A binder for this site on a STAS domain-containing protein has to cover nonpolar patches on two helices while accommodating the charged side chains and exposed backbone around them. Burying hydrocarbon is favorable, but a polar group that loses its water usually needs a new partner.

The target sequence is: MTVKFEKEPHARHTMIRVSGRLRSKHLDELKVQLAEAQPRIVLDLNGVTLVDIEIVRFLNDCEDAGVELLNCRPYIREWMIRENEREE

The binder is a nanobody (VHH) that starts as: EVQLVESGGGLVQPGGSLTLSCAASGSISSYNVLAWYRQAPGKKRELVAGIILGDIIKYMDSVKGRFTISRDNAKNSVYLQMNSLRAEDTAVYYCAAAKSLGGDDAYWGQGTLVTVSS

The two are predicted to dock like this:
């Protein structure tokens, strides 16, 4: 199952486009993309169709750290909200 | 907020090693950025090494392979192992902890001086 990362530097931020089924086994590669990006990072999740719980938790951590999440599918966003409330 | 205290700086010959320690007054596990910065006289403060989002490790290019950042959550401490030191590594080294990746909300230590000289 292939996941694709496309990095697009812009004047004021770095866009990382993610597509595919984003699972916990892809987390190391996603972390590499984030480590190589300059601050003000935008993750475009338009192409992400499936996630697991570890990705949900990681996306919450990213957002807490100031990463902007674009085009997150409603079920993923709802899951992120519920998981964030449980961790409280 | 957290208070950070650096230690371990000193005078060392080129090629030598030092270990910097940063002791935090509280839990470091809640910070999305744990980092070492340095500032040489007349220069801007620059990132040396960081631990981002729990376990993503970054190094500036000139220290890769020579420096190792690590942490011990149980001791609320961050470390910088510096090997193969060069004169260009001479600077005040600062520990930082931040919630945002941009670091605008960072807490800083007082700094520890590292001098690499013959």
């Amino acid at each position: 199952m292939t996941v694709k990362f496309e990095k697009e530097p812009h004047a004021r931020h770095t866009m990382i486009r993610v597509s595919g089924r984003l699972r916990s086994k892809h987390l190391d590669e996603l972390k590499v993309q984030l480590a190589e990006a300059q601050p003000r990072i935008v993750l475009d999740l338009n192409g992400v169709t499936l996630v697991d719980i570890e990705i949900v938790r990681f996306l919450n951590d990213c957002e807490d750290a100031g990463v902007e999440l674009l085009n997150c599918r409603p079920y993923i966003r709802e899951w992120m909200i519920r998981e964030n409330e449980r961790e409280e | 907020e957290v208070q950070l205290v650096e230690s371990g700086g000193g005078l060392v010959q080129p090629g030598g090693s030092l270990t910097l320690s940063c002791a935090a007054s509280g839990s470091i596990s809640s910070y999305n950025v744990l980092a070492w910065y340095r500032q040489a006289p007349g220069k801007k403060r620059e990132l040396v090494a960081g631990i981002i989002l729990g376990d993503i490790i970054k190094y500036m290019d000139s220290v890769k392979g020579r420096f190792t950042i690590s942490r011990d959550n149980a001791k609320n401490s961050v470390y910088l192992q510096m090997n193969s030191l060069r004169a260009e590594d001479t600077a005040v080294y600062y520990c930082a902890a931040a919630k945002s990746l941009g670091g605008d909300d960072a807490y800083w230590g007082q700094g520890t001086l590292v001098t690499v000289s013959s």

All structures and mutation effects here are computational predictions, not measurements. Residues are numbered sequentially along each chain, without an antibody numbering scheme. Each round mutates the best design so far, called the parent sequence, and is judged against it.

At the start, the binder's Asn32 in CDR1 hydrogen-bonds to target Asp64. In CDR2, Leu53 and Ile56 make nonpolar contacts, Asp55 forms a salt bridge with target Lys31, and Lys58 bonds to the backbone of target Ala35. In CDR3, Leu101 shares a backbone-to-backbone hydrogen bond with target Ala65.

## Round 1: position 100

Ser100→Lys, in CDR3, is expected to enhance affinity. Serine only grazes target Ala65, whereas lysine lies against it and hydrogen-bonds to the backbone of target Asp64. The longer reach probably explains the gain, which comes despite binder Asp55 losing its packing against target Lys31. This variant becomes the parent sequence.

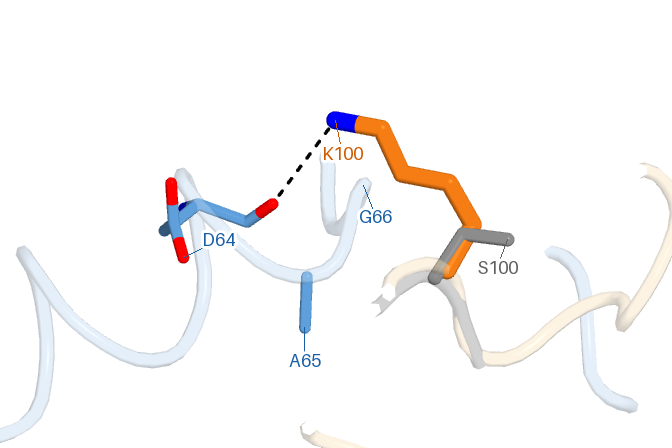
Ser100→Lys beside target Asp64, Ala65 and Gly66, with the old side chain in gray, the new one in orange and target residues in blue. Here and below, any dashes link polar atoms that lie close in one sampled model; some don't hold up in repeat predictions, and the text doesn't count them.

## Round 2: position 58

Lys58→Trp, in CDR2, is predicted to reduce affinity. Lysine donates a hydrogen bond to the backbone of target Ala35, and a rigid indole may fit that spot less easily. The variant cannot be placed reliably on the target, so its contacts are unknown.

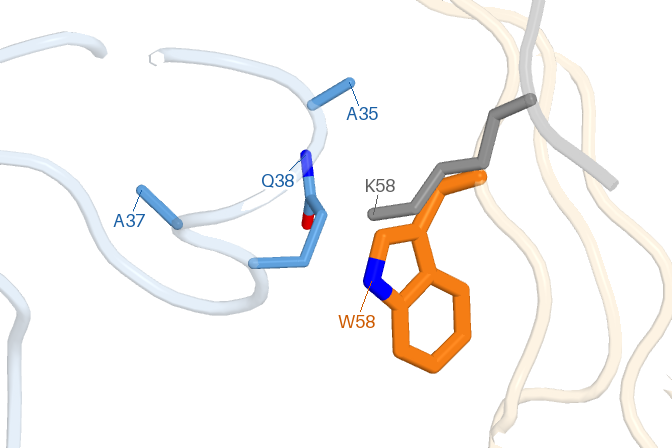
Lys58→Trp near target Ala35, Ala37 and Gln38.

## Round 3: position 100

With Lys100→Tyr, expected affinity falls sharply. The parent's lysine touches target Ala65 and bonds to the Asp64 backbone, but tyrosine yields no dependable binding geometry. A broad ring may be too bulky where a slender chain fits.

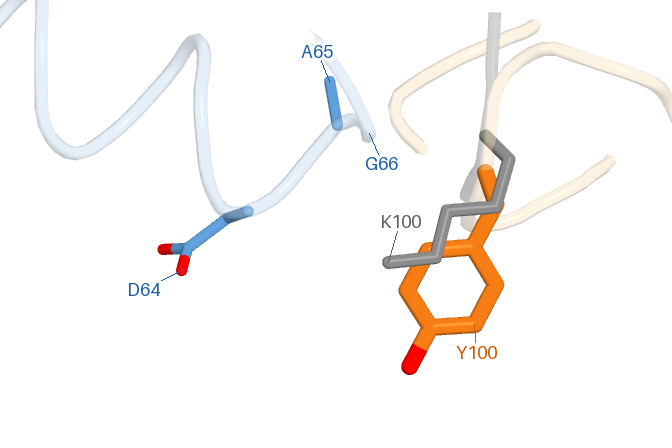
Lys100→Tyr with target Asp64, Ala65 and Gly66.

## Round 4: position 56

Ile56→Thr, in CDR2, is expected to reduce affinity greatly. Isoleucine rests against Lys31 and Ala35 on a target helix; with threonine, the complex becomes uncertain. Threonine keeps the branched shape but is shorter and carries a hydroxyl, which probably suits this hydrocarbon contact poorly.

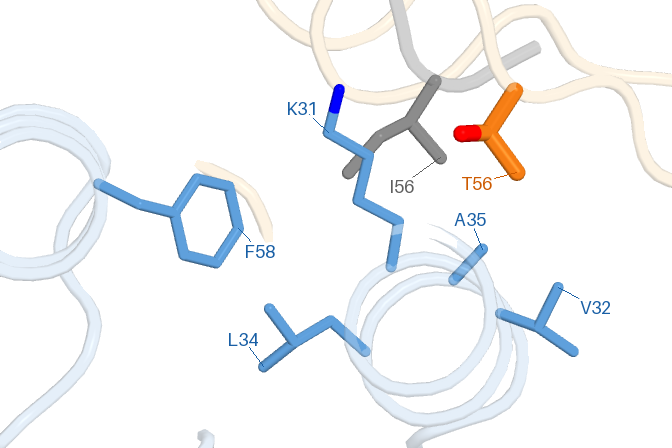
Ile56→Thr among target Lys31, Leu34, Ala35 and Phe58.

## Round 5: position 102

Gly102→Lys, in CDR3, brings a large predicted loss of affinity. Glycine only brushes target Pro39, and the variant has no well-defined placement, so contacts alone do not explain the loss. The loop may need glycine's unusual backbone freedom, or lack room for a side chain.

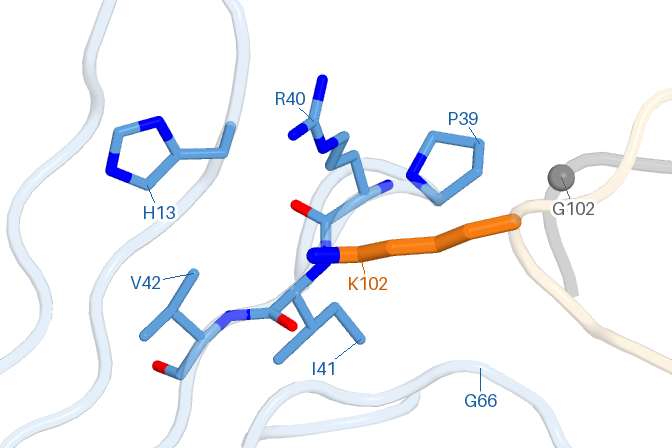
Gly102→Lys, laid onto the parent's pose, near target Pro39, Arg40, Ile41 and Gly66.

## Round 6: position 100

Lys100→Val is expected to reduce affinity substantially. Valine's side chain cannot reproduce lysine's hydrogen bond to target Asp64, and no trustworthy complex emerges. It also branches at the beta carbon, right beside the backbone, which may crowd the loop where it meets target Ala65.

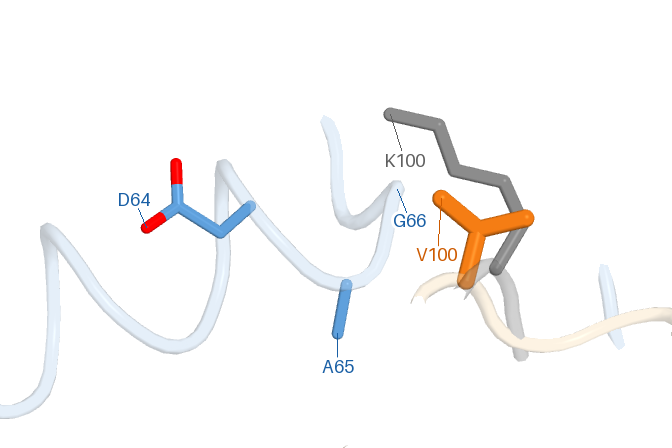
Lys100→Val next to target Asp64, Ala65 and Gly66.

## Round 7: positions 53 and 101

Together, Leu53→Val and Leu101→Tyr are predicted to reduce affinity severely. In the parent sequence, Leu53 lies across target Asp61, Cys62 and Ala65, while Leu101 touches Ala65 and bonds to its backbone. The variant's position is unresolved. Valine may fall short of the helix, or tyrosine may bury an unpaired hydroxyl, but the two effects cannot be separated.

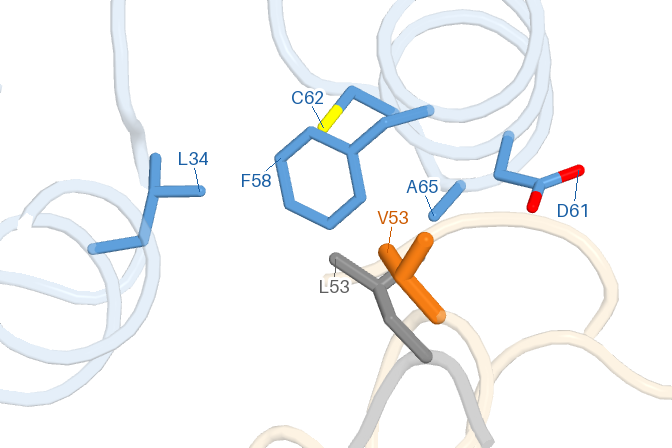
Leu53→Val with target Phe58, Asp61, Cys62 and Ala65.

## Round 8: position 104

Asp104→Glu, in CDR3, leaves expected affinity essentially unchanged. Neither residue keeps a steady contact with the target, and the charge is conserved. Binder Lys58 gains a hydrogen bond to the backbone of target Ala37 without evident benefit, and the parent sequence keeps Asp104.

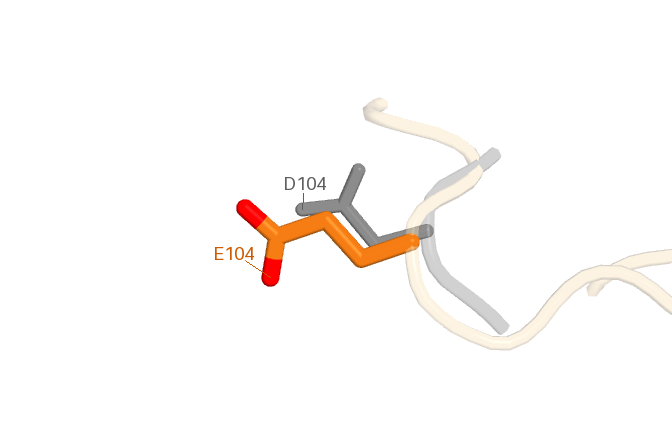
Asp104→Glu, with no target residue close enough to draw.

## Round 9: position 101

Leu101→Ile is predicted to enhance affinity. Isoleucine preserves the packing and backbone hydrogen bond with target Ala65 and also reaches Pro39 in a target loop. Since the two residues are isomers, the gain probably comes from shape. Binder Lys58 loses its bond to the target Ala35 backbone, but Ile101 is carried forward.

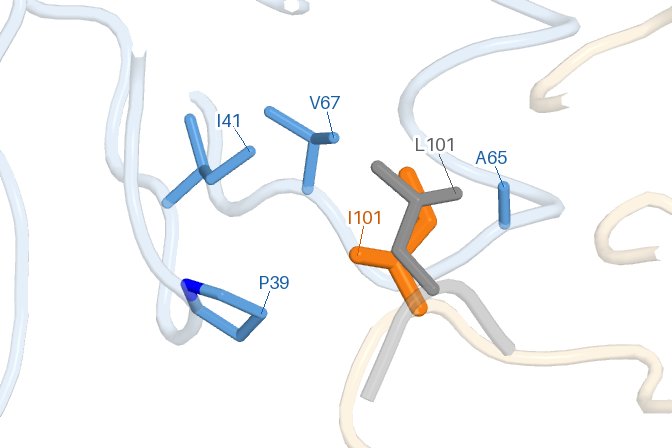
Leu101→Ile among target Pro39, Ile41, Ala65 and Val67.

## Round 10: positions 32 and 57

The pair Asn32→Arg and Ile57→Phe is expected to reduce affinity. Arginine replaces the hydrogen bond to target Asp64 with a salt bridge and still touches Ala65. Either residue at binder position 57 only skims target Ala35. An exposed salt bridge may not repay the cost of desolvating and ordering arginine, although either mutation could be responsible.

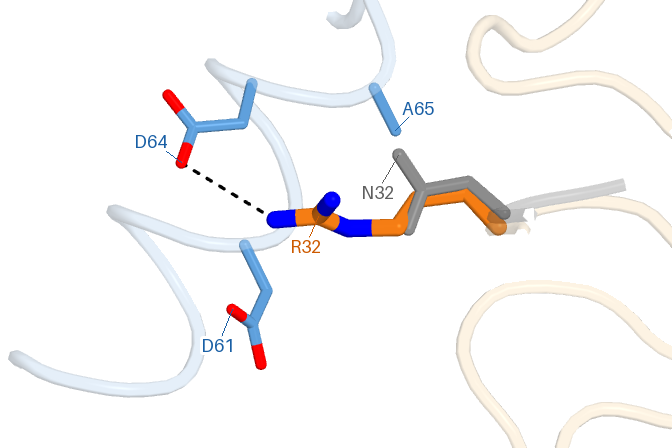
Asn32→Arg beside target Asp61, Asp64 and Ala65.

## Round 11: positions 32 and 101

Combining Asn32→Gly with Ile101→Pro lowers predicted affinity steeply. No reliable complex results, but chemistry suggests two possible causes. Glycine removes the side chain that bonds to target Asp64, while proline lacks a backbone NH and could disrupt the main-chain pairing with target Ala65.

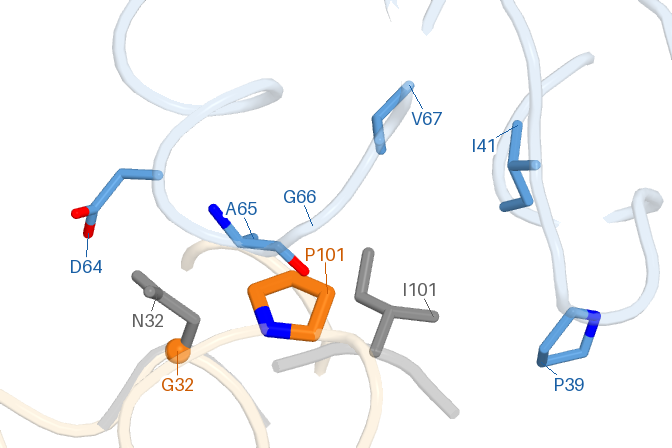
Ile101→Pro and Asn32→Gly, laid onto the parent's pose, near target Pro39, Asp64 and Ala65.

## Round 12: position 56

Ile56→Pro is expected to reduce affinity markedly. In the current parent sequence, isoleucine covers target Lys31, Leu34 and Ala35, whereas the proline variant cannot be positioned with confidence. Proline's ring folds back onto the main chain, so it probably offers less reach and may distort CDR2.

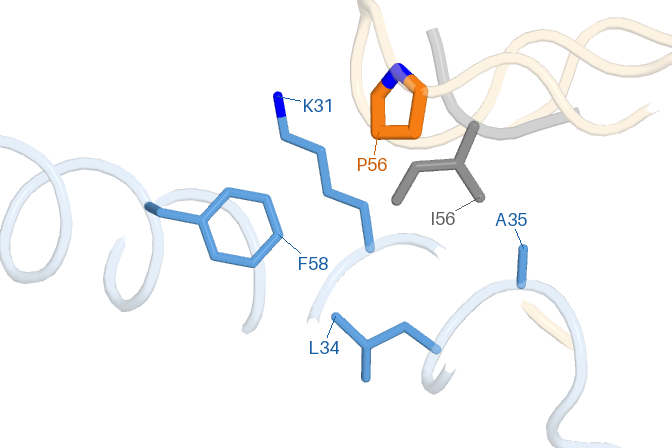
Ile56→Pro near target Lys31, Leu34, Ala35 and Phe58.

## Round 13: position 53

For Leu53→Trp, the prediction is much lower affinity. Leucine nestles against target Phe58, Asp61, Cys62 and Ala65, and with tryptophan the binding arrangement is unclear. Leucine may already fill the available space, leaving no room for an indole.

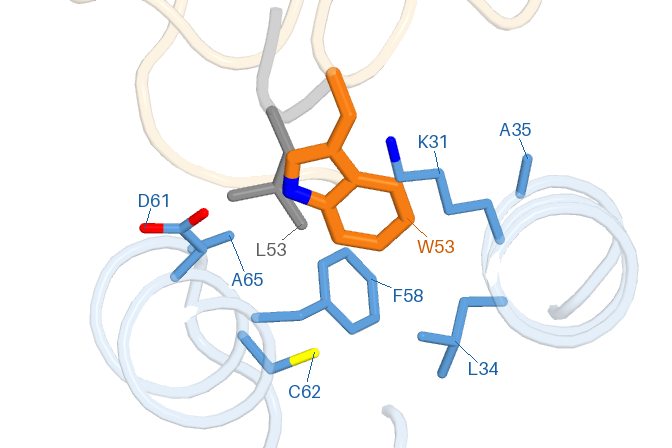
Leu53→Trp among target Leu34, Phe58, Asp61, Cys62 and Ala65.

## Round 14: position 100

Lys100→Leu has no appreciable effect on expected affinity. Leucine keeps the contact with target Ala65 but gives up the bond to the Asp64 backbone, so that bond appears dispensable. Unlike serine, valine and tyrosine, both lysine and leucine offer an extended aliphatic chain without beta branching, which may be what matters. Lys100 stays.

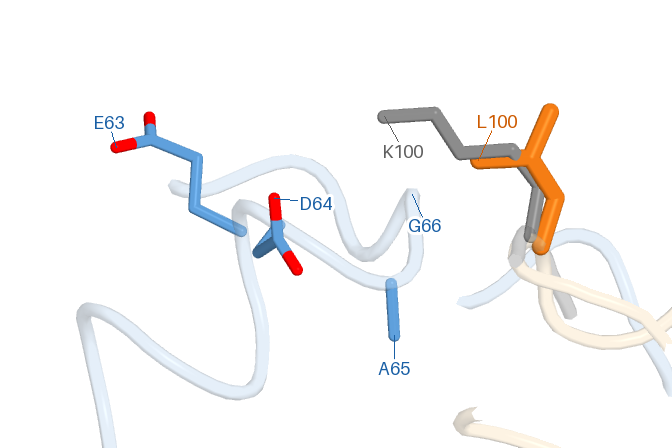
Lys100→Leu alongside target Glu63, Asp64, Ala65 and Gly66.

## Round 15: position 56

Ile56→Ala is predicted to reduce affinity. Alanine still touches target Lys31 but loses Leu34 and Ala35, and a new contact between binder Ile52 and target Ala35 does not make up the difference. The penalty is milder than for threonine or proline, suggesting that lost packing alone costs less than adding polarity or backbone strain as well.

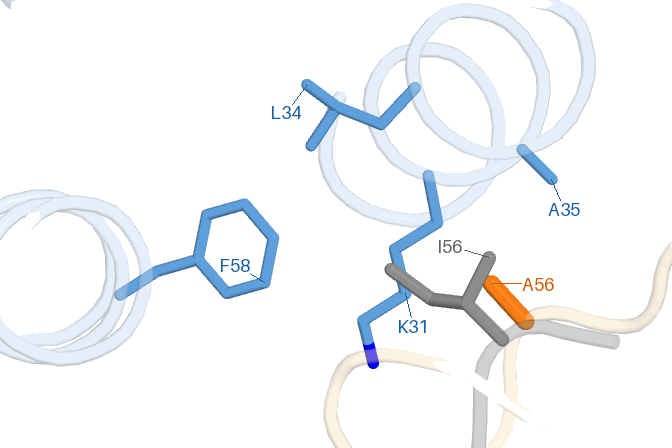
Ile56→Ala with target Lys31, Leu34, Ala35 and Phe58.

## Round 16: position 32

After Asn32→Pro, affinity is expected to fall. Proline stays against target Ala65 but loses the hydrogen bond to Asp64, and binder Leu53 also slips off Ala65. Both the missing amide and a shift in the neighboring loop may contribute.

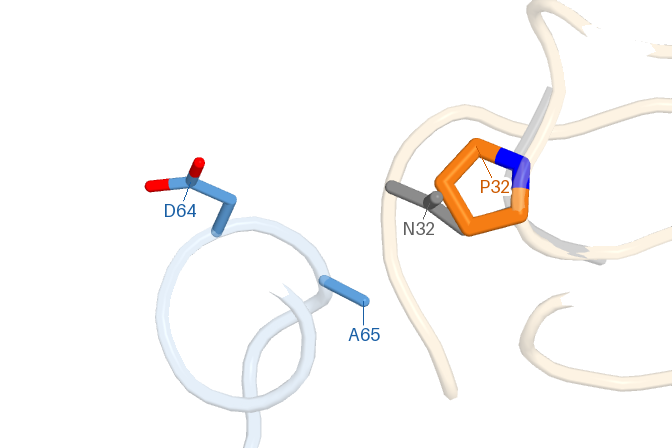
Asn32→Pro beside target Asp64 and Ala65.

## Round 17: positions 58 and 101

Lys58→Gln and Ile101→Trp together are expected to enhance affinity. The parent's lysine bonds to the backbone of target Ala37, while glutamine bonds to the backbones of both Ala35 and Ala37 and rests on Ala35. Its amide, able to donate and accept hydrogen bonds, plausibly suits this junction of helix and loop.

At binder position 101, isoleucine touches target Pro39 and Ala65. Tryptophan spreads across Leu34, Pro39, Ile41 and Val67 while keeping the backbone bond to Ala65, probably burying more nonpolar surface. Binder Asp55 also regains its packing against target Lys31. Neither mutation is tested alone, so the gain belongs to the pair, and both enter the parent sequence.

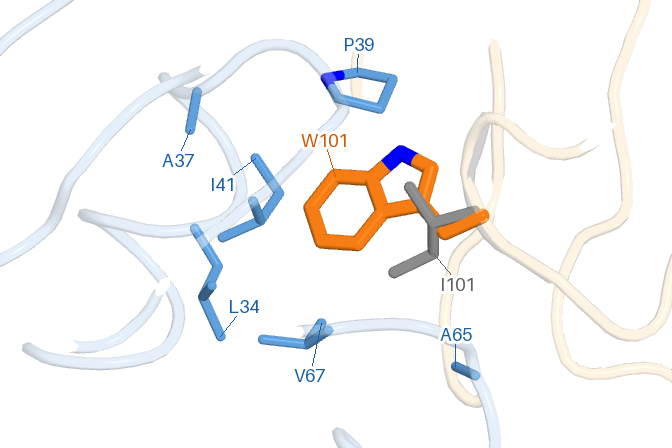
Ile101→Trp among target Leu34, Pro39, Ile41, Ala65 and Val67.

## Round 18: positions 57 and 58

Ile57→Leu with Gln58→Trp is predicted to reduce affinity greatly. Binder position 57 remains at the fringe of target Ala35. Trp58 keeps the bond to the target Ala37 backbone but loses glutamine's bond and packing with Ala35. Packing also disappears between binder Asp55 and target Lys31, and between binder Trp101 and target Val67. Round 2 makes tryptophan the likelier cause, though leucine may contribute.

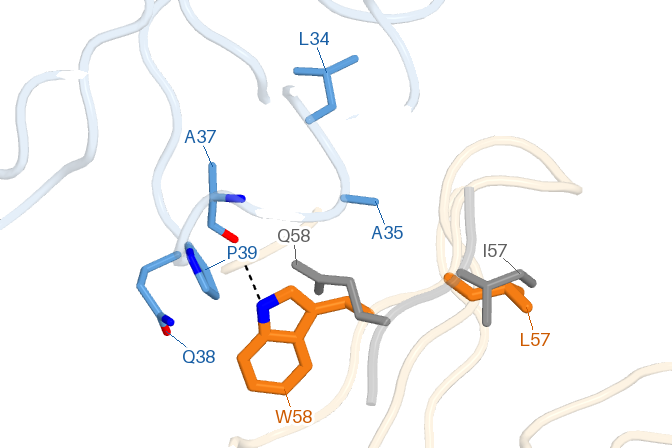
Gln58→Trp and Ile57→Leu near target Leu34, Ala35, Ala37 and Pro39.

## Round 19: position 56

Ile56→Thr, now made in the updated parent sequence, is again expected to reduce affinity sharply. Isoleucine here contacts target Lys31, Leu34, Ala35 and Phe58, and threonine leaves no convincing complex. The changes at binder positions 58 and 101 apparently do not relieve the need for a nonpolar residue here.

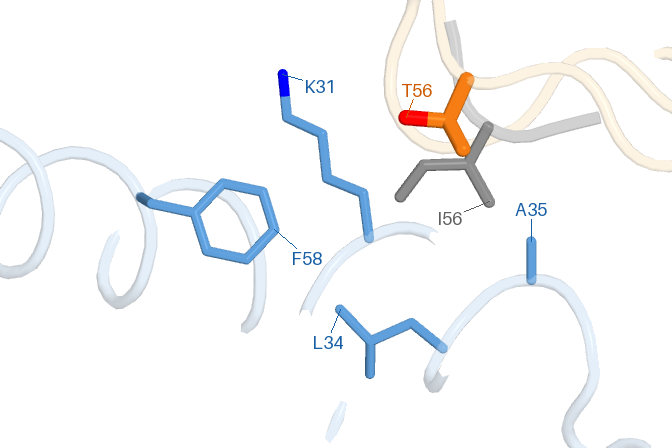
Ile56→Thr beside target Lys31, Leu34, Ala35 and Phe58.

## What this target wants from a binder

The best design comes from round 17. It differs from the start by Lys58→Gln, Ser100→Lys and Leu101→Trp, its interface is modelled with confidence, and its expected affinity is much higher.

Its sequence is: EVQLVESGGGLVQPGGSLTLSCAASGSISSYNVLAWYRQAPGKKRELVAGIILGDIIQYMDSVKGRFTISRDNAKNSVYLQMNSLRAEDTAVYYCAAAKKWGGDDAYWGQGTLVTVSS

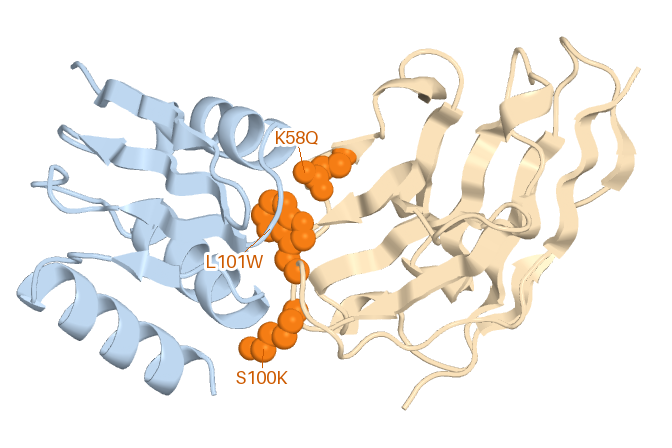
The final complex, with the target in pale blue, the binder in pale orange and side chains that differ from the start as orange spheres.

The predictions favor a nonpolar center built from three binder residues. Leu53 sits against target Asp61, Cys62 and Ala65, and Ile56 covers Lys31, Leu34, Ala35 and Phe58. Trp101, favored in combination with Gln58, spans target Leu34, Pro39, Ile41 and Val67 while its backbone pairs with Ala65.

Around that center, they favor polar partners: an amide at binder position 32 for target Asp64, another at 58 for the backbone of Ala35 and Ala37, and Asp55, which is never varied, opposite target Lys31. Binder position 100 does best with lysine or leucine, and 102 does better as glycine than as lysine.

They disfavor small or polar residues at binder position 56, tryptophan at 53 or 58, valine or tyrosine at 100, and proline at the contact positions where it is tried. Added bulk appears useful only where the target offers both room and a matching surface.